Biochemist: The target is an Lrp/AsnC family transcriptional regulator from a Candidatus Bathyarchaeota archaeon, possibly just one domain of it.

Target sequence: MQAFVTAKIAKGFNREKVMQKLLNIEEVREVIELTGDIDLLIRVDVLDVEKLMKTVLKIRNVESIATTDTRVVLSVQQAKA

Starting binder: SNLLLKKARLFYQFATVVKKKAKTKKEFLEGMRDGSAILGFGDEFSSEVIKRVEESIIDEENNKVNVDLKKIVDEVYKEFSN

Structural biologist: All the structures and binding changes here are computed predictions, not measurements.

Biochemist: The first round is V17E, in the binder's first helix. What does the valine touch, and what happens?

Structural biologist: It rests against E50, on a target helix. With glutamate, predicted binding is reduced. The new side chain brings a negative charge close to that of E50, so repulsion probably contributes.

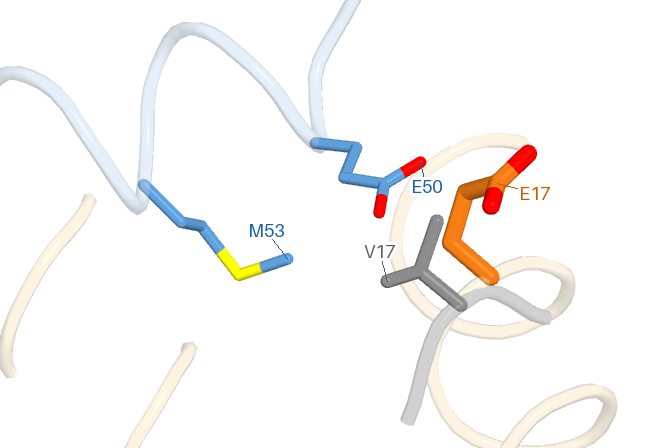
V17E beside target E50 and M53, with the old side chain gray, the new one orange and target residues blue. These views use one predicted model apiece and draw its polar contacts as dashes; a bond that most other predictions lack is treated as absent in the text.

Biochemist: And V17K, which puts the opposite charge on the valine's spot by E50?

Structural biologist: That is also predicted to be deleterious, and the binder's placement is too uncertain to read contacts from. Since both charges do worse, this position may prefer a compact, nonpolar side chain. V17 stays.

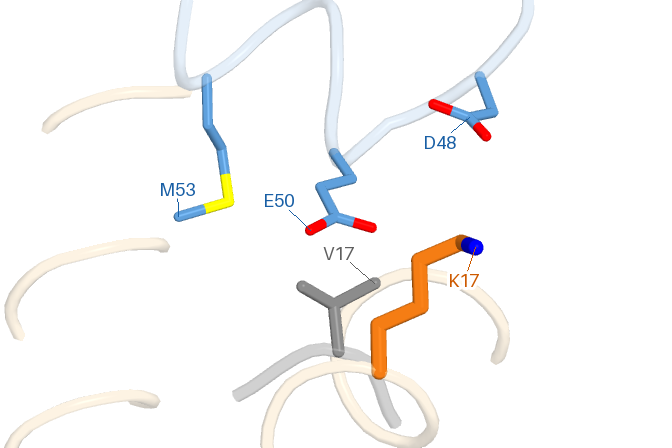
V17K with target D48, E50 and M53.

Biochemist: What about L10Y, in the same binder helix?

Structural biologist: The leucine lies against target M1, V49 and V72, a nonpolar patch formed by strands and a helix. Predicted binding is essentially unchanged. Tyrosine keeps those partners and reaches target L74, which binder K7 now contacts too. There seems to be room for a ring but no reward for it, so the starting design remains the incumbent.

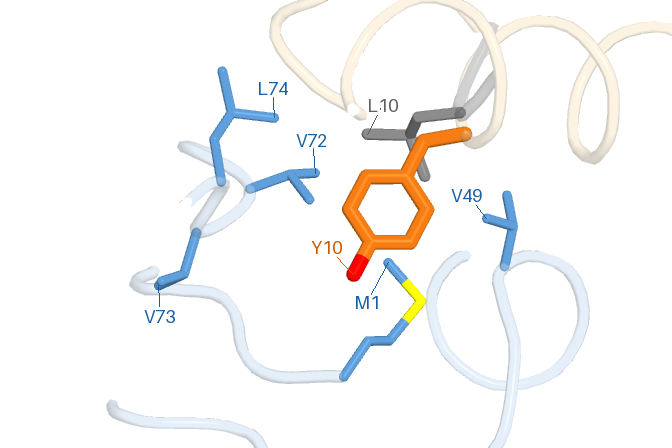
L10Y among target M1, V49, V72 and L74.

Biochemist: How does L3K fare, near the start of that helix?

Structural biologist: L3 leans on L74, in a target loop. The mutation is predicted to be neutral and is not kept. Lysine still meets L74, plausibly using the hydrocarbon stretch of its side chain.

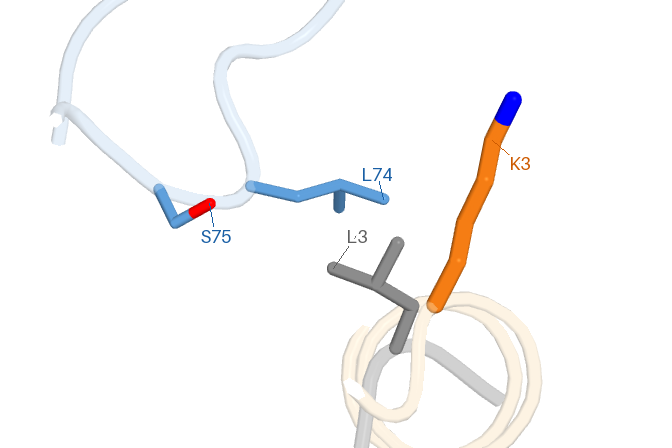
L3K next to target L74 and S75.

Biochemist: Next is L39S, in the binder's second helix. What is the leucine up against?

Structural biologist: L52 and M53 on the target helix. With serine, the modelled interaction is about as strong as before, though the contacts rearrange. S39 sits against target R71 and forms a backbone-to-backbone hydrogen bond with target T70, while binder V17 picks up target M53. Binder I38 loses target V56 and its own hydrogen bond to T70, and binder L10 loses target M1. The gains may offset the losses. The incumbent keeps L39.

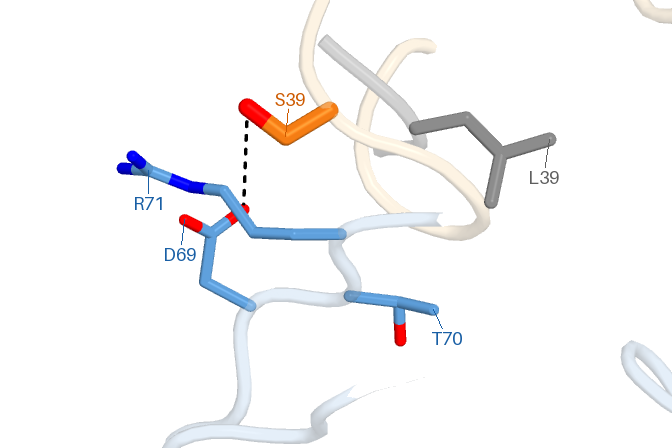
L39S near target D69, T70 and R71, with the old binder overlaid on the new pose.

Biochemist: What does L3G do, removing the side chain that leans on target L74?

Structural biologist: Predicted binding holds steady, although glycine only grazes L74. With lysine tolerated as well, this contact seems to contribute little. The incumbent stands.

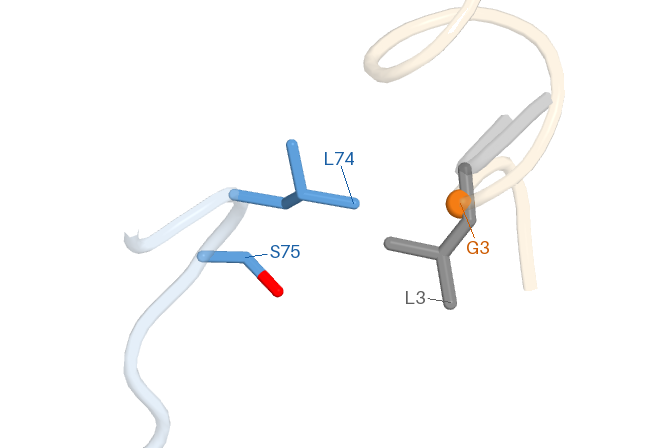
L3G with target L74 and S75.

Biochemist: And K7T, one turn along the first helix?

Structural biologist: K7 only brushes target L74. Threonine is predicted to be neutral and is not adopted. It brushes L74 just as lightly, and binder L10 loses target M1 at no evident cost. Position 7 probably has little to lose.

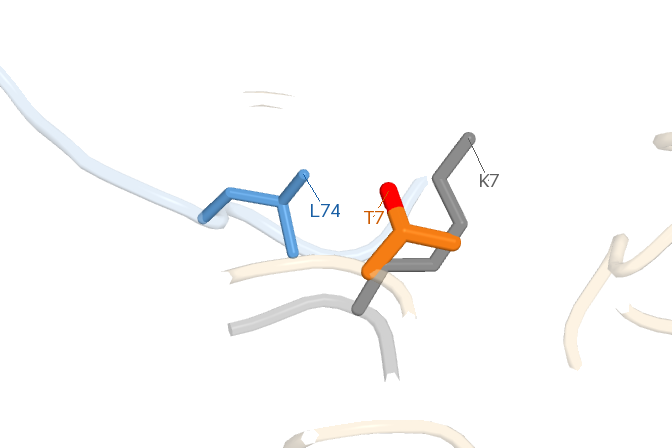
K7T beside target L74.

Biochemist: F14Y adds a hydroxyl to a ring in the first helix. Where does that ring sit?

Structural biologist: Against target M53. The modelled interaction gets weaker, so F14 stays. Tyrosine touches target V49 as well as M53, and binder I38 trades target V56 for M53. A hydroxyl may be poorly accommodated among these nonpolar side chains, or the change at I38 may be what costs.

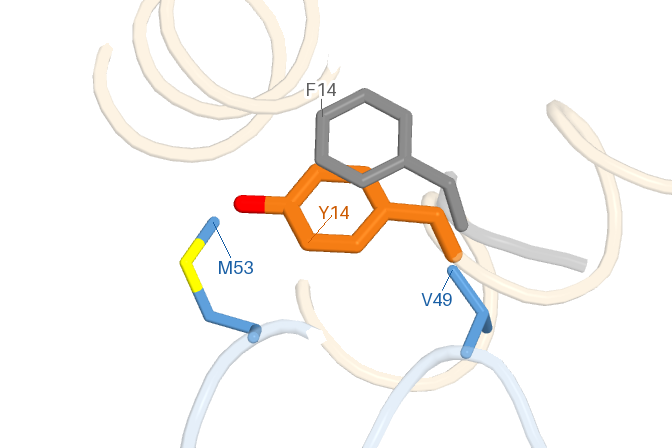
F14Y against target V49 and M53.

Biochemist: What about L10A, trimming the leucine that covers target M1, V49 and V72?

Structural biologist: Predicted binding is reduced, and the mutation is dropped. The resulting complex is too uncertain to describe in detail. Since tyrosine is tolerated, my inference is that this patch needs more bulk than a methyl group supplies.

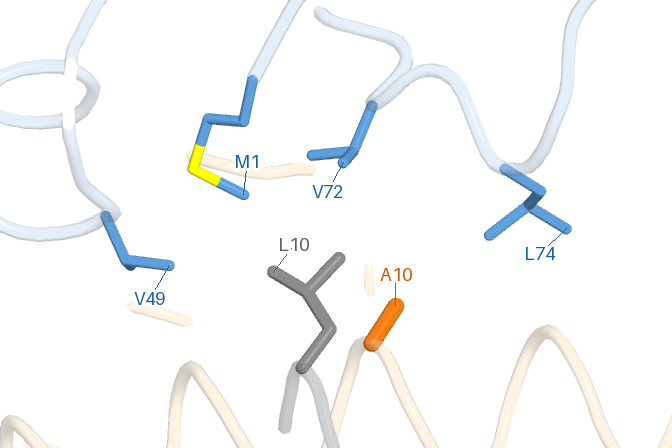
L10A with target M1, V49, V72 and L74.

Biochemist: And L10I, facing the same patch?

Structural biologist: Here predicted binding is unchanged. Isoleucine keeps target M1 and V72 but lets go of V49. Taken together, the variants suggest that position 10 needs a sizeable hydrophobic group, with its exact shape mattering less. Leucine remains.

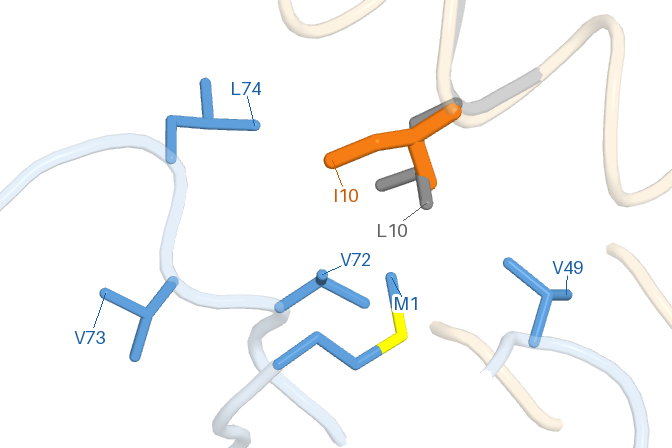
L10I among target M1, V49, V72 and L74.

Biochemist: What happens with S1G, at the binder's N-terminus?

Structural biologist: The serine makes only glancing contact with target S75. The change is predicted to be neutral. Glycine has no persistent target partner, suggesting that the original contact is dispensable. The starting design is still the incumbent.

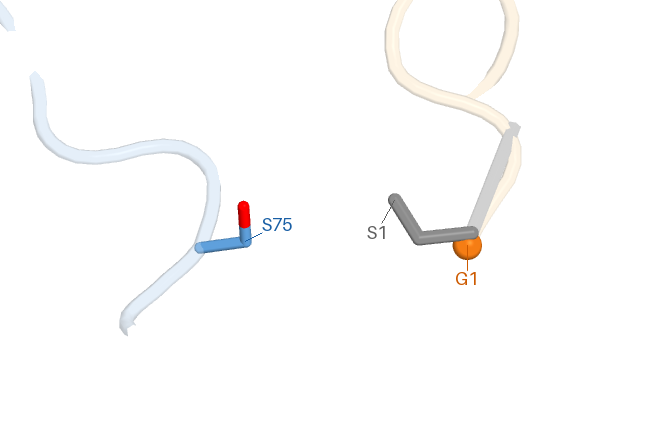
S1G near target S75.

Biochemist: Now I38L, in the second helix. What does the isoleucine do?

Structural biologist: It nestles against target V56 and L57 and makes a backbone hydrogen bond to target T70. With leucine, the modelled interaction gets much stronger, and this becomes the incumbent. L38 retains all of that and adds target M53. Leucine is the same size but branches one carbon farther from the backbone, which probably lets it fit this nonpolar face of the target helix more snugly.

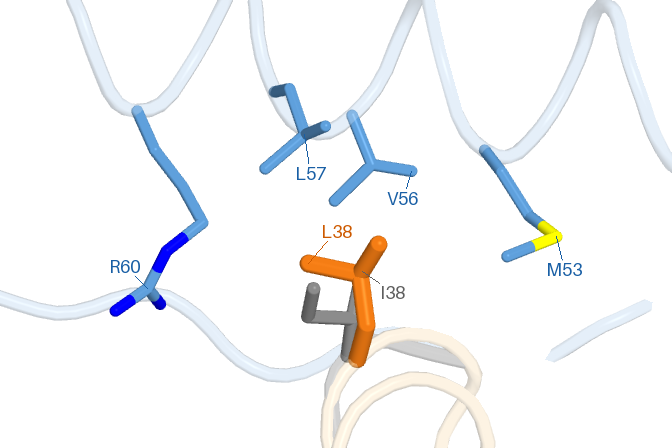
I38L against target M53, V56, L57 and R60.

Biochemist: On that background, what does L3I do?

Structural biologist: In the incumbent, L3 just skims target L74 and S75. Predicted binding stays about level, so the mutation is left out. Isoleucine makes only slight contact with L74. Like lysine and glycine before it, it points to a peripheral position with little preference.

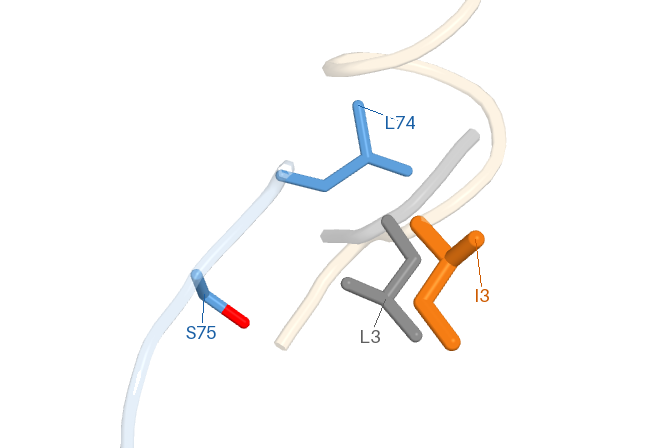
L3I next to target L74 and S75.

Biochemist: How about F11M, in the first helix?

Structural biologist: F11 has no consistent contact with the target. Methionine is predicted to be beneficial, and it joins L38 in the new incumbent. M11 has no consistent target contact either, but binder F41, in a loop, now settles against target V72. The effect may be indirect, through altered packing within the binder, though the contacts do not establish that.

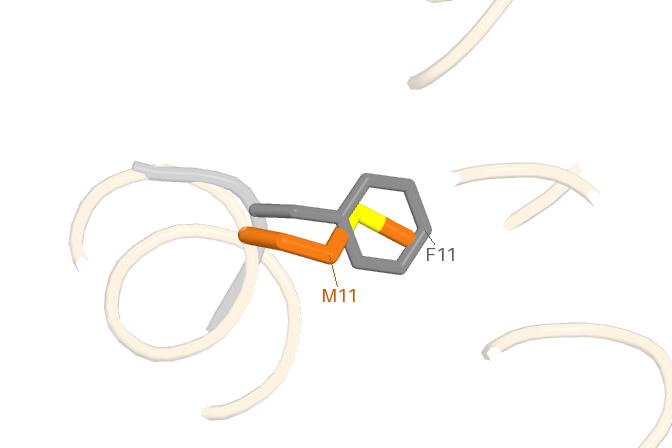
F11M, with no target residue close enough to be drawn.

Biochemist: And F80L, in the binder's fourth helix?

Structural biologist: That phenylalanine makes no lasting contact with the target. Predicted binding is reduced, so F80 is retained. Leucine does not engage the target either, leaving the result unexplained by the contacts. The larger ring might help support the binder's fold.

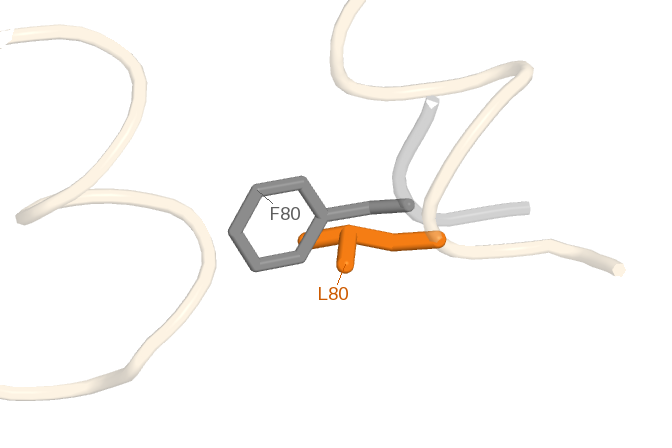
F80L, with no target residue near enough to show.

Biochemist: What does N63G do, in a binder loop?

Structural biologist: N63 has no regular partner on the target. The modelled interaction is neither stronger nor weaker, and the incumbent is unchanged. Glycine also stays out of the interface, and the loop apparently tolerates the added flexibility.

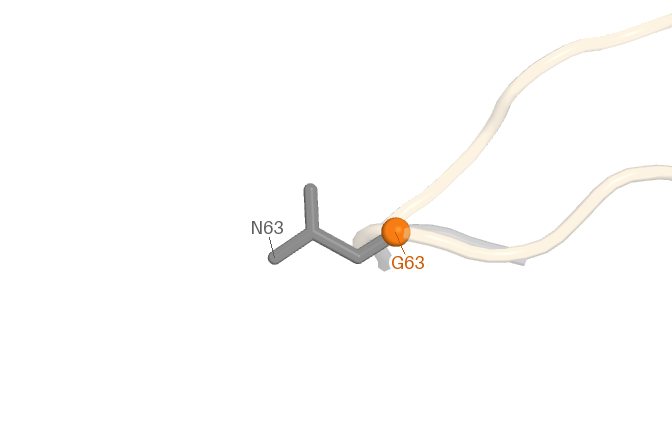
N63G, with no target residue in range to be drawn.

Biochemist: Which design comes out best overall?

Structural biologist: The starting binder carrying F11M/I38L. Its predicted binding is greatly improved over the start, and its interface is modelled with confidence.

Final binder: SNLLLKKARLMYQFATVVKKKAKTKKEFLEGMRDGSALLGFGDEFSSEVIKRVEESIIDEENNKVNVDLKKIVDEVYKEFSN

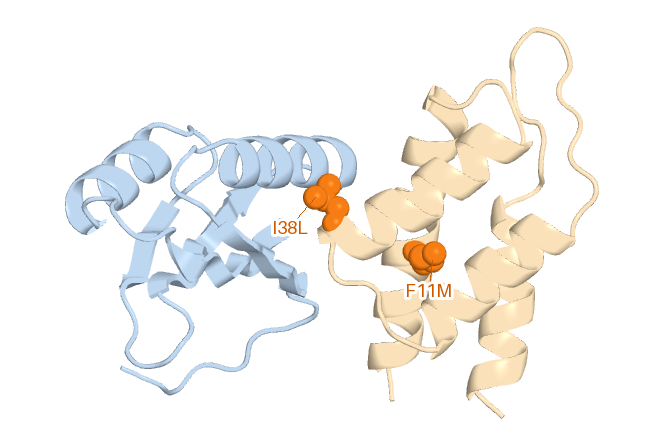
The whole final complex, with the target pale blue, the binder pale orange and the side chains that differ from the start as orange spheres.

Biochemist: So what does this target want from a binder?

Structural biologist: The predictions favor nonpolar coverage of the target helix running through V49, L52, M53, V56 and L57, and of nearby V72. Leucine is strongly preferred over isoleucine at binder position 38, where it meets M53, V56 and L57 and keeps the backbone hydrogen bond to target T70. Binder position 14 favors phenylalanine against target V49 and M53. Position 10 wants hydrophobic bulk by target V72, whether leucine, isoleucine or tyrosine, and binder F41 also covers that valine. Binder L39 meets target L52 and M53, though serine is tolerated with rearranged contacts.

At target E50, the favored design has V17 alongside and K21 forming a salt bridge, although no variant tests that lysine. Binder K6 and K7 lie against target L74, but positions 1, 3 and 7 at this edge accept the substitutions tried, as does loop position 63. Away from direct contact, the predictions favor methionine at binder position 11 and phenylalanine at 80. They argue against glutamate or lysine at 17, a hydroxyl on the ring at 14, alanine at 10 and leucine at 80.